Student: The target is a manganese transport regulator from the Terrabacteria group, possibly just one domain of it.

Target sequence: MSKAALTDSIQDYLKGIYKLSAEGGVTSVSALARQQGVSPASASAMVKKLAALELADHQPYGGVVLTRSGEQVALEIIRHHRLLELYLAETLGVHVDDVHDEADRLEHVISEELEARIDRALGFPTHDPHGDPIPDAELRWPRSSALG

Starting antibody Fv: VH: QVQLQQSDAELVKPGASVKISCKASGYTFKHPSIHWVKQKPEQGLEWIGYIELYYGTTKYNEKFKGKATLTADKSSSTAYMQLNSLTSEDSAVYFCKMIVPDYWGQGTTLTVSS VL: DIVMTQSQKFMSTSLGNRVSVTCKASQNIYKNLAWFQQKPGQSPKTLIYSASKRHSGVPDRFTGSGSGTDFTLTINNVQSEDLAEYFCQQEKKLPLTFGGGTKLEIK

Predicted structure:
């Protein structure tokens, strides 16, 4: 999935829906509005736009779910974000408390070539500087098959 | 200075299992990954997979799923590779390596013979 | 999987000559390519990473070039200690894959 045609705002919303759903909570327009720091009307308009792009679907009672395509975009952005955080912290010495904001700005614009080079430069990492898992190049979560 | 010390050569019978170790020291990267590579005599190299030492997360080459099992003991910075149901095709030198920083272990020769 | 091909299995040269070892990837790997040297009975040693960056301690007579699918390791002023097998590895994505190797002989 190429994200080059999607605005930063669309990408942020897709990432947001993914994260809310992964936490086991109800993914609703109102929860998304709070998360994104926007009015419920703005969040509703964006969800409608995501649905028209076939990246999300409406659910009853204000619910929102990602399509398979929307999930892939969200995972790509999460991967960009977490790779960038680790690169900034480990390679460039940016303090761990400061990497998030930089990664938020950069996650939308890095090329696939740069992503691959960062991934290799970090040794194909599985976790970011906060201990959060990083999706791999196939957008799969790291799994422990070793049971200790 | 990074060092990767592998266990000694093994001579085993077909059908058995073997466990090869790779002890890492001298690294500064917080969460290093240990990669495993197979080299048969007069043949190329094949990547088996890796394990991240701190979290124990693994990735495998599909070709080696079921053959190889990667584990780690983070308290001793040691990675292990178990090879199951050994056949003569498993006779090879097995290397561990880190990519960041780039270092290779000395290799462990496995001979599977009746 | 990304297939890495080294078309020359063996090469022979004389001291002081220039030799080039080639490697072709089955798909674009950008510059995510490493070169290794392996002497008989030893572990591989990294020469080049990121297609053109020399690893620490590697003499400057070893140079790497290329991007995308076509890569070259050039050894200038070949020395007797350069008797070894040379292989490439793509580092773009898992599974990591290696070329078949090129054995360099020195007359």
């Amino acid at each position: 999935m190429s994200k080059a045609a999607l605005t930063d705002s669309i990408q942020d919303y897709l990432k947001g829906i993914y994260k809310l759903s992964a936490e086991g909570g109800v993914t609703s327009v109102s929860a998304l509005a709070r998360q994104q720091g926007v009015s419920p009307a703005s969040a509703s308009a964006m969800v409608k736009k995501l649905a028209a792009l076939e990246l999300a679907d409406h659910q009853p009672y204000g619910g929102v779910v990602l399509t398979r395509s929307g999930e892939q975009v969200a995972l790509e952005i999460i991967r960009h974000h977490r790779l960038l955080e680790l690169y900034l912290a480990e390679t460039l010495g940016v303090h761990v408390d400061d990497v998030h904001d930089e990664a938020d700005r950069l996650e939308h614009v890095i090329s696939e070539e740069l992503e691959a080079r960062i991934d290799r430069a970090l040794g194909f990492p599985t976790h970011d500087p906060h201990g959060d898992p990083i999706p791999d190049a196939e957008l799969r979560w790291p799994r422990s098959s070793a049971l200790g | 200075q990074v060092q990767l010390q592998q266990s000694d050569a093994e001579l085993v019978k077909p059908g058995a299992s073997v466990k090869i170790s790779c002890k890492a020291s001298g690294y500064t990267f917080k969460h290093p990954s240990i990669h495993w590579v197979k080299q048969k005599p007069e043949q190329g190299l094949e990547w088996i997979g890796y394990i991240e030492l701190y979290y124990g997360t693994t990735k495998y080459n599909e070709k080696f799923k079921g053959k190889a099992t990667l584990t780690a003991d983070k308290s001793s910075s040691t990675a292990y590779m178990q090879l199951n149901s050994l056949t003569s095709e498993d006779s090879a030198v097995y290397f561990c390596k880190m990519i960041v920083p780039d270092y290779w272990g000395q290799g462990t020769t496995l001979t599977v013979s009746s | 999987d990304i297939v890495m091909t080294q078309s020359q299995k063996f090469m022979s040269t004389s001291l002081g000559n220039r030799v080039s070892v080639t490697c072709k990837a089955s798909q674009n790997i950008y510059k995510n390519l490493a070169w290794f040297q392996q002497k008989p009975g030893q572990s591989p040693k990294t020469l080049i990473y990121s297609a053109s960056k020399r690893h620490s301690g590697v003499p400057d007579r070893f140079t790497g070039s290329g991007s995308g699918t076509d890569f070259t390791l050039t050894i200038n002023n070949v020395q007797s200690e350069d008797l070894a097998e040379y292989f490439c590895q793509q580092e773009k994505k898992l599974p990591l894959t290696f070329g078949g190797g090129t054995k360099l002989e020195i007359k």

Numbering runs sequentially along each chain. How does this design sit?

Tutor: Structures and binding effects here are all computed rather than measured, and may be mistaken. The antibody covers a target helix and the loop after it. On the helix, target Arg120 forms salt bridges with heavy Asp102 and light Glu91, while light Tyr30 rests against Glu112 and Glu113. In the loop, target Phe124 meets heavy Ile99, light Leu94 and light Leu96, and its backbone hydrogen-bonds to heavy Tyr50. CDR-H2 also reaches target Thr126, His127, Asp136 and Arg143.

Student: Each trial is compared with the best design so far, the incumbent. Give a verdict on heavy Asp102→Tyr: tighter, looser, or the same binding?

Tutor: Tighter, by prediction, so it becomes the incumbent. The salt bridge to target Arg120 gives way to a hydrogen bond plus packing, and heavy Tyr50 gains contact with target Phe124. Light Glu91 already offers the arginine a countercharge, so a ring beside it may be worth more than another acid.

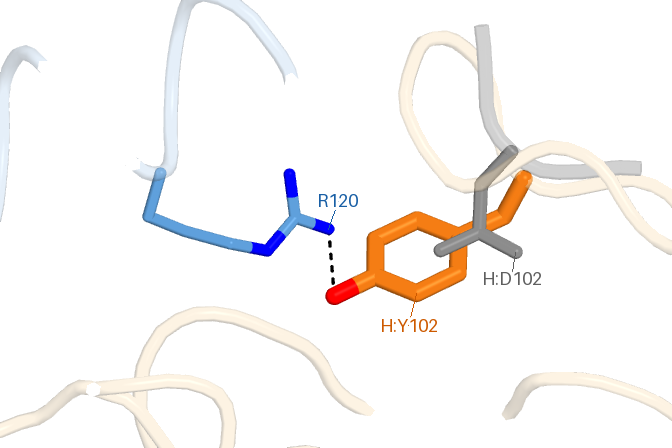
Heavy Asp102→Tyr beside target Arg120, with the old side chain gray, the new one orange and the target blue. Each close-up shows one of several predicted models, with close polar atoms joined by dashes; some don't hold up in repeat predictions, and the text doesn't count them.

Student: What happens to affinity when heavy Glu52→Gln is introduced?

Tutor: Predicted affinity falls sharply, and the incumbent stays. Glu52 only grazes target Thr126, yet with Gln the complex has no reliable placement. So faint a contact does not explain the loss.

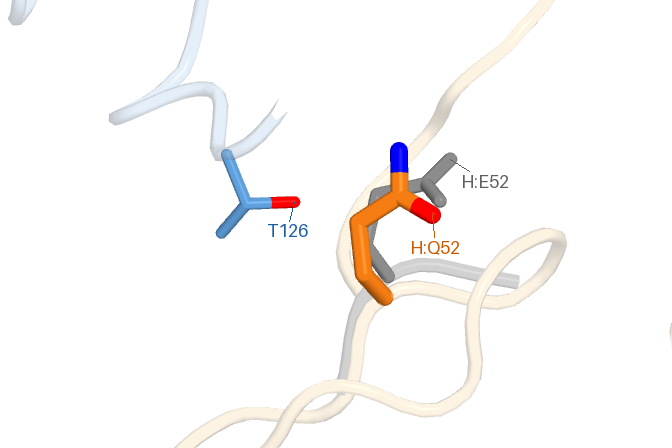
Heavy Glu52→Gln near target Thr126.

Student: Is heavy His31→Asn + light Lys93→Ile expected to increase affinity?

Tutor: No, a large decrease is expected, and both are dropped. His31 lies at the fringe of target Leu86 and Glu90, while Lys93 has a salt bridge to target Glu138 that Ile cannot make. The variant finds no convincing fit, and the blame cannot be divided between the edits.

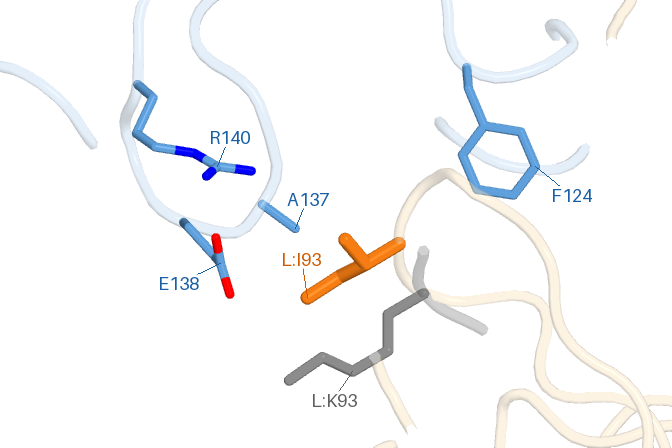
Light Lys93→Ile with target Phe124, Ala137, Glu138 and Arg140.

Student: What is your verdict on heavy Glu52→Gln + heavy Thr57→Ser + heavy Tyr102→Thr + light Asn32→Leu?

Tutor: Tighter in the prediction, and all four carry forward. Light Asn32 only skims target Ala116, Arg117 and Arg120, whereas Leu settles against them, plausibly because it suits alanine and the hydrocarbon stems of arginines. Thr102 keeps the hydrogen bond to Arg120 without the ring's packing. Ser57 still touches target Thr126 but loses the hydrogen bond to it and the contact with His127. Gln52 remains marginal, so its earlier failure seems to depend on context. No single edit can take the credit.

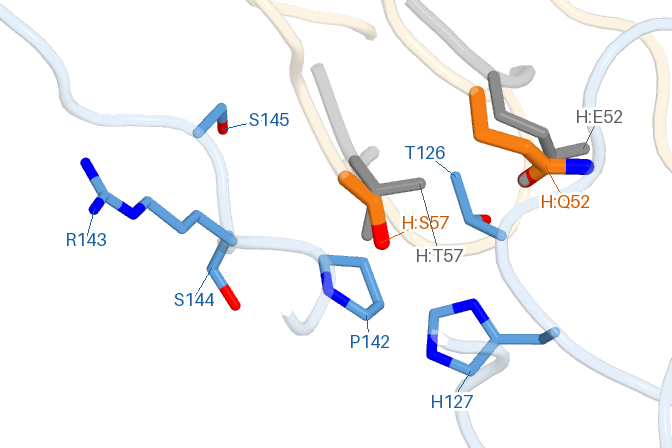
Heavy Thr57→Ser + heavy Glu52→Gln with target Thr126, His127 and Pro142 through Ser145.

Student: What does heavy Tyr55→Trp do to affinity?

Tutor: Modelled affinity holds about steady, so Tyr stays. Both rings lie against target His127 and Gly131, suggesting that the larger one finds little more to cover. A new backbone hydrogen bond from heavy Leu70 to target Ser145 brings no clear benefit.

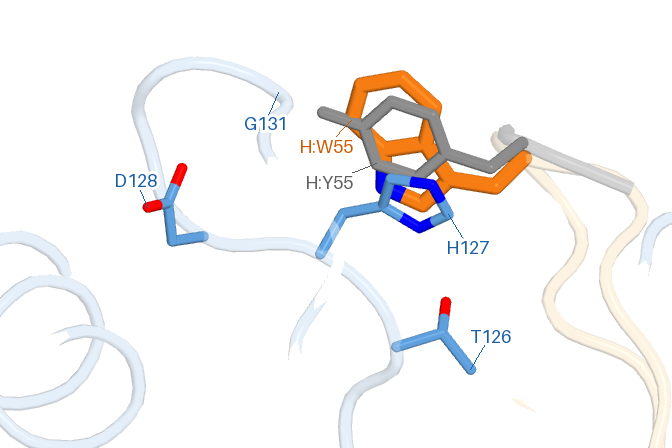
Heavy Tyr55→Trp with target Thr126, His127, Asp128 and Gly131.

Student: Should heavy Ser33→Ala + heavy Ile99→Pro + light Lys92→Ile increase affinity?

Tutor: No, a steep drop is expected, with no dependable docking, and none is kept. Ser33 only brushes target Gly123, as Lys92 does Ala116 and Phe124, but Ile99 leans on target Arg120. Proline could disturb that contact and reshape CDR-H3, though this trial does not isolate it.

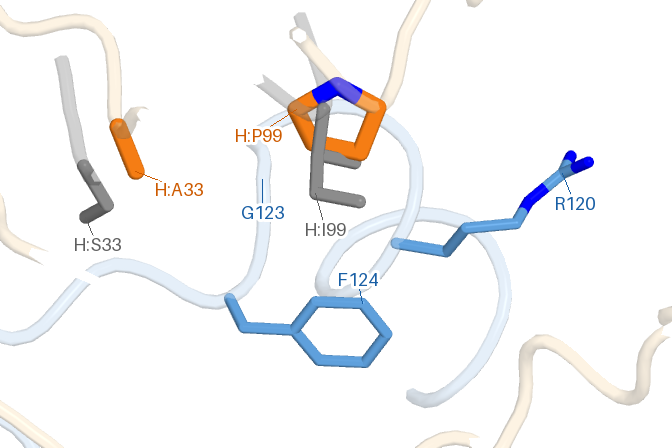
Heavy Ile99→Pro + heavy Ser33→Ala with target Arg120, Gly123 and Phe124.

Student: Tighter, looser or the same with light Tyr30→Phe?

Tutor: About the same, as computed, so the incumbent stands. Tyr rests on target Glu113 and Ala116; Phe does likewise and also reaches Glu112. The ring appears to do the work, with little need for the hydroxyl.

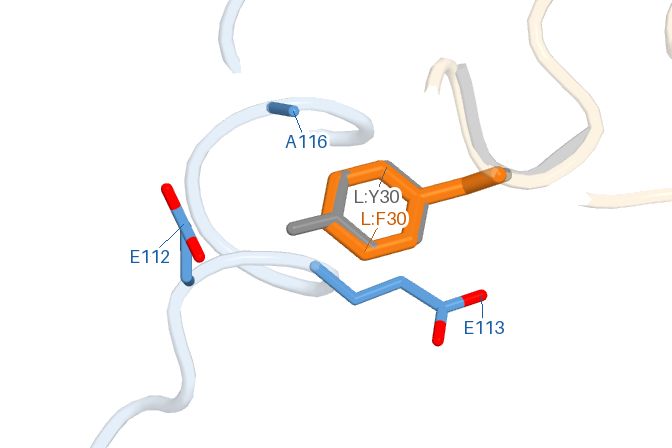
Light Tyr30→Phe with target Glu112, Glu113 and Ala116.

Student: How does affinity respond to heavy Ser57→Tyr?

Tutor: It is predicted to hold roughly level, and Ser stays. Tyr trades contact with target Thr126 for His127 and Leu147. Heavy Tyr55 loses its hold on target His127 and Gly131, and heavy Tyr50 leaves Thr126, while contacts appear elsewhere, including heavy Ile99 with target Phe124. The gains and losses seem to cancel.

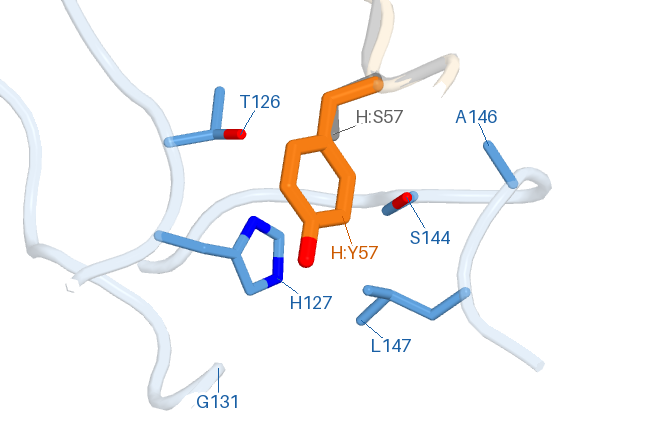
Heavy Ser57→Tyr near target Thr126, His127, Gly131 and Leu147, with the old binder laid onto the new pose.

Student: Is an increase expected from heavy Tyr50→Glu + heavy Thr58→Ser + light Leu32→Phe + light Glu91→Asn?

Tutor: No, a large decrease is expected, and the set is discarded. No trustworthy complex emerges. The edits remove the tyrosine that bonds to target Phe124's backbone and the acid paired with target Arg120. They also enlarge the side chain against the helix and trim Thr58, which touches target Ser145. Any of these could contribute.

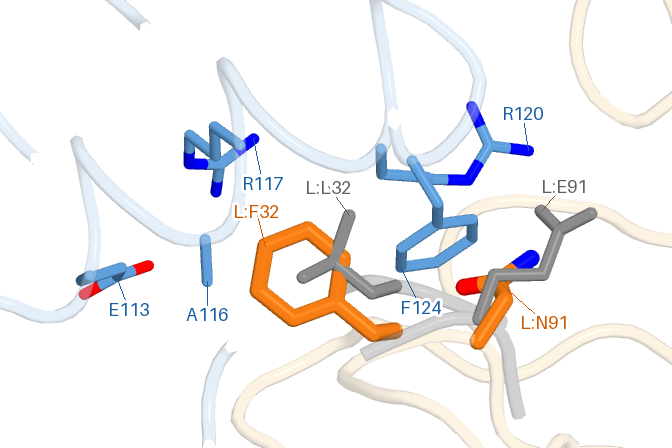
Light Leu32→Phe + light Glu91→Asn with target Glu113, Ala116, Arg117, Arg120 and Phe124.

Student: Give a verdict on heavy Tyr55→Thr + heavy Ile99→Gln.

Tutor: Much looser by prediction, so neither is kept. Thr lacks the ring that covers target His127 and Gly131, and Gln puts a polar group where Ile meets target Arg120. The variant has no settled binding position, perhaps through lost packing at either site or both.

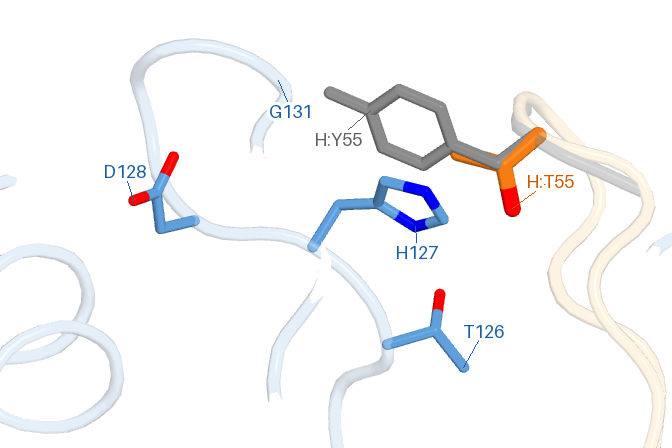
Heavy Tyr55→Thr near target Thr126, His127, Asp128 and Gly131, with the variant laid onto the earlier design's pose.

Student: What happens to affinity with light Leu32→Ser?

Tutor: Computed affinity falls a long way, the placement becomes uncertain, and Leu stays. Ser is probably too short and polar to replace Leu against target Ala116, Arg117 and Arg120. As a lone edit, it shows that this incumbent depends on the position, although earlier designs dock with Asn there.

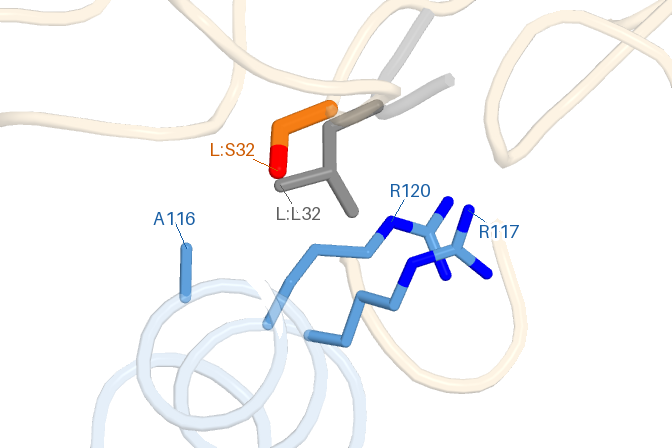
Light Leu32→Ser with target Ala116, Arg117 and Arg120.

Student: Is heavy Gly56→Arg + heavy Ile99→Arg expected to raise affinity?

Tutor: No, a marked decrease is expected, and both are dropped. Gly56 makes a backbone hydrogen bond with target Ser145, where a side chain might crowd or strain the turn. Arg99 would bring positive charge beside target Arg120. Both explanations are inferences, since the variant yields no credible arrangement to inspect.

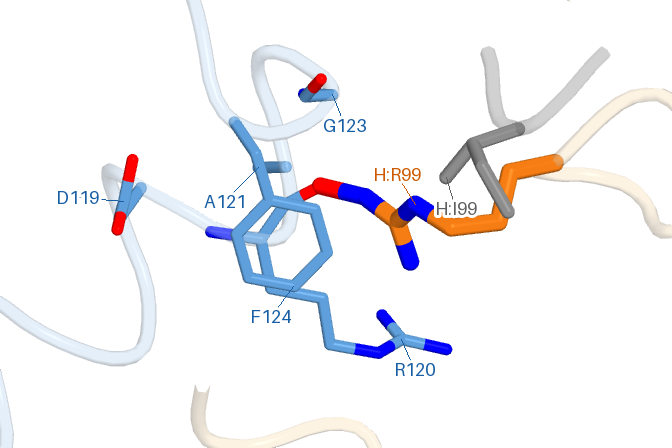
Heavy Ile99→Arg with target Asp119, Arg120, Ala121, Gly123 and Phe124.

Student: Tighter, looser or the same for heavy Ser33→Arg + heavy Gly56→Leu + light Leu96→Ile?

Tutor: Far looser, as modelled, and the incumbent stays. Where Ser33 hardly reaches target Gly123, Arg presses against it and Leu122, and hydrogen-bonds to the backbone of Ala121 and Leu122. Ile96 keeps the contact with target Phe124. But the antibody shifts, Leu56 lacks glycine's bond to target Ser145, and heavy Tyr50 moves its hydrogen bond from target Phe124 to Gly123. New bonds apparently do not make up for the disturbed fit.

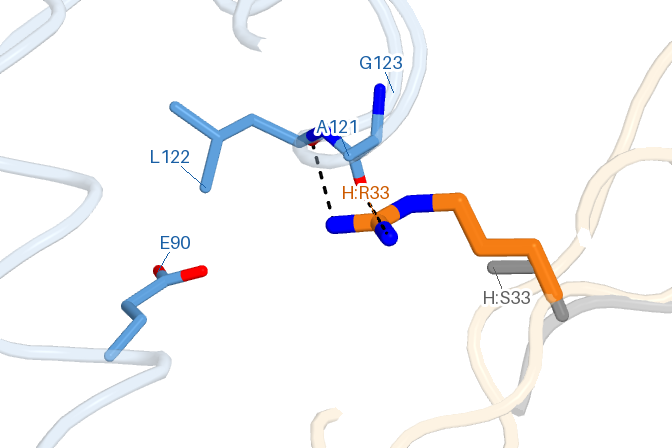
Heavy Ser33→Arg with target Glu90, Ala121, Leu122 and Gly123, with the old binder laid onto the new pose.

Student: What happens to affinity when heavy Thr58→Asp goes in?

Tutor: Predicted affinity barely moves, so Thr stays. Thr has a backbone hydrogen bond with target Arg143 and touches Ser145; Asp replaces these with a salt bridge to Arg143. It looks like an even trade.

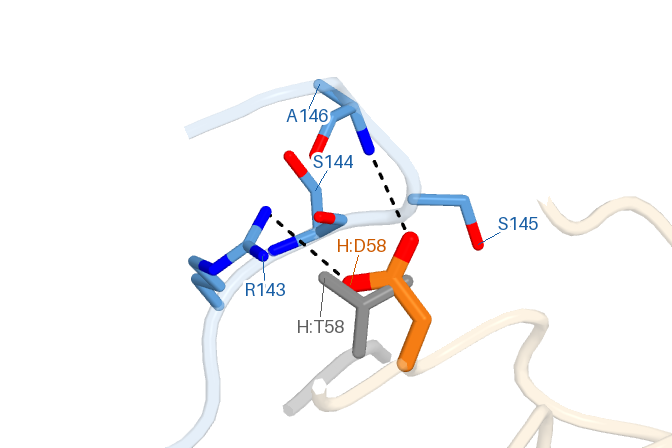
Heavy Thr58→Asp with target Arg143 through Ala146.

Student: Do you expect heavy Pro32→Gln + light Lys93→Ile to increase affinity?

Tutor: Yes, an increase is expected, and this becomes the incumbent. Ile93 gives up the salt bridge to target Glu138 and nestles against Ala137. Neither Pro nor Gln at heavy 32 keeps steady contact with the target. Nearby, though, heavy Phe29 gains target Glu90, and heavy His31 gains Leu86 and a hydrogen bond to the His127 backbone. Removing proline may let CDR-H1 settle, but the edits are not separated. Ile93 also appears in an earlier losing pair, so its effect cannot be judged apart from its companions.

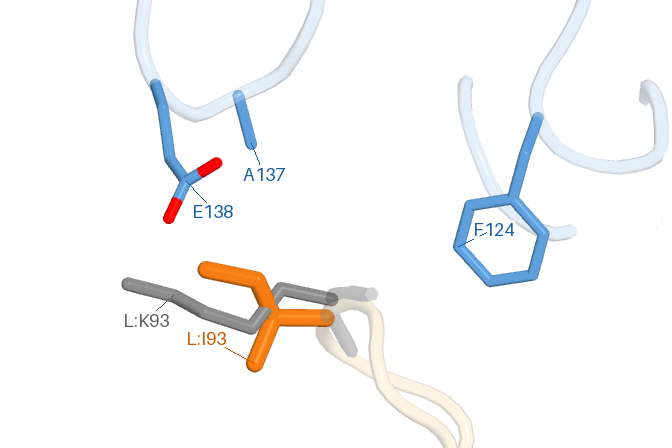
Light Lys93→Ile with target Phe124, Ala137 and Glu138.

Student: Give a verdict on heavy Phe29→Tyr + heavy Thr102→Tyr + light Leu94→Pro.

Tutor: Tighter, by prediction, and all three carry forward. Tyr29 retains the packing against target Glu90 and Leu122, and its hydroxyl allows a new hydrogen bond to the Leu122 backbone. Tyr102 hydrogen-bonds to target Arg120 as Thr does, and Pro94, like Leu, meets target Phe124. Heavy Tyr50 gains contact with Phe124, heavy Ser57 bonds to target Thr126, and heavy Val100 leaves Leu122. The gain belongs to the set.

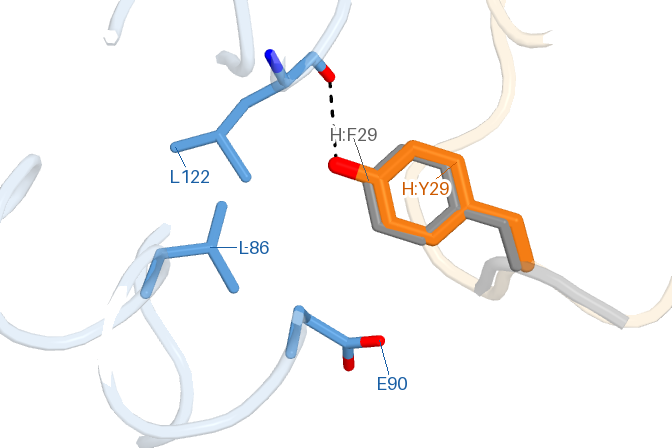
Heavy Phe29→Tyr with target Leu86, Glu90 and Leu122.

Student: What becomes of affinity with heavy Tyr55→Asn + light Leu32→Val?

Tutor: It is predicted to fall heavily, with no secure placement, so neither is kept. Asn removes the ring from target His127 and Gly131, and Val has less reach than Leu toward target Ala116, Arg117 and Arg120. Either loss of packing could be responsible.

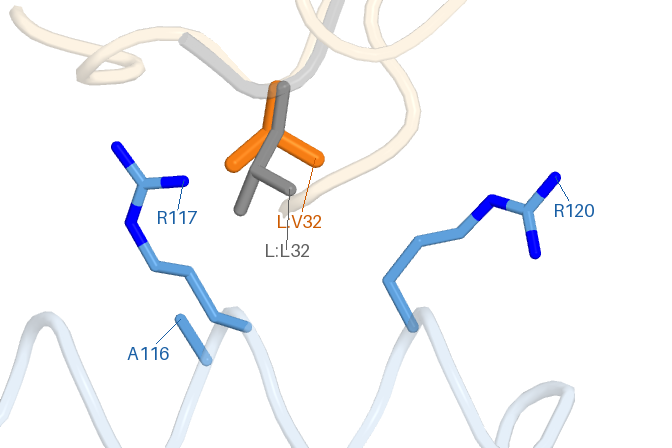
Light Leu32→Val with target Ala116, Arg117 and Arg120, with the variant laid onto the earlier design's pose.

Student: Which design is best overall?

Tutor: The incumbent, which has a confidently modelled interface and is predicted to bind far better than the start. It carries heavy Phe29→Tyr + Pro32→Gln + Glu52→Gln + Thr57→Ser + Asp102→Tyr, and light Asn32→Leu + Lys93→Ile + Leu94→Pro.

Final sequence: VH: QVQLQQSDAELVKPGASVKISCKASGYTYKHQSIHWVKQKPEQGLEWIGYIQLYYGSTKYNEKFKGKATLTADKSSSTAYMQLNSLTSEDSAVYFCKMIVPYYWGQGTTLTVSS VL: DIVMTQSQKFMSTSLGNRVSVTCKASQNIYKLLAWFQQKPGQSPKTLIYSASKRHSGVPDRFTGSGSGTDFTLTINNVQSEDLAEYFCQQEKIPPLTFGGGTKLEIK

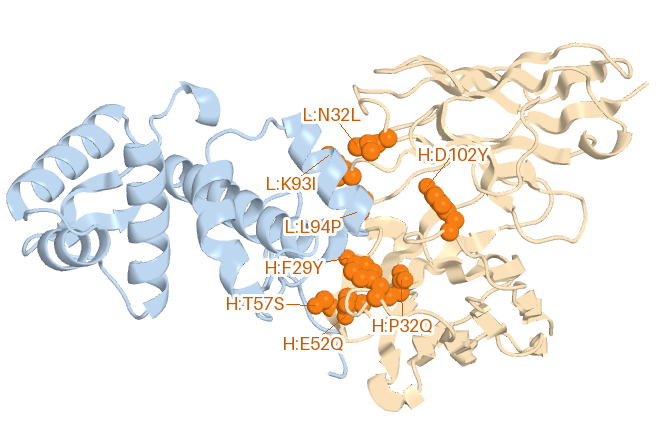
The whole final complex, with the target pale blue, the binder pale orange and side chains that differ from the start as orange spheres.

Student: So what does this target want from a binder?

Tutor: The predictions favor surrounding target Arg120 with an acid at light 91, a hydrogen-bonding side chain such as Tyr at heavy 102, and nonpolar packing from heavy Ile99 and light Leu32. For target Phe124, they favor nonpolar neighbors at light 94 and 96, with heavy Tyr50 bonding to its backbone.

Rings suit heavy 55, against target His127 and Gly131, and light 30, against the helix. The best design also places heavy Tyr29 and His31 by target Leu122 and Leu86, and light Ile93 by Ala137. Its heavy Gly56 and Thr58 make backbone bonds to target Ser145 and Arg143, while heavy Lys59 pairs with Asp136 and Glu138.

The predictions disfavor Ser in place of light Leu32. Replacing heavy Ile99 or Gly56, or losing the ring at heavy 55, also accompanies large predicted losses, though only in combined edits. A bigger ring or an added salt bridge brings no automatic gain; the predictions favor edits that add close contact while preserving the fit around target Arg120 and Phe124.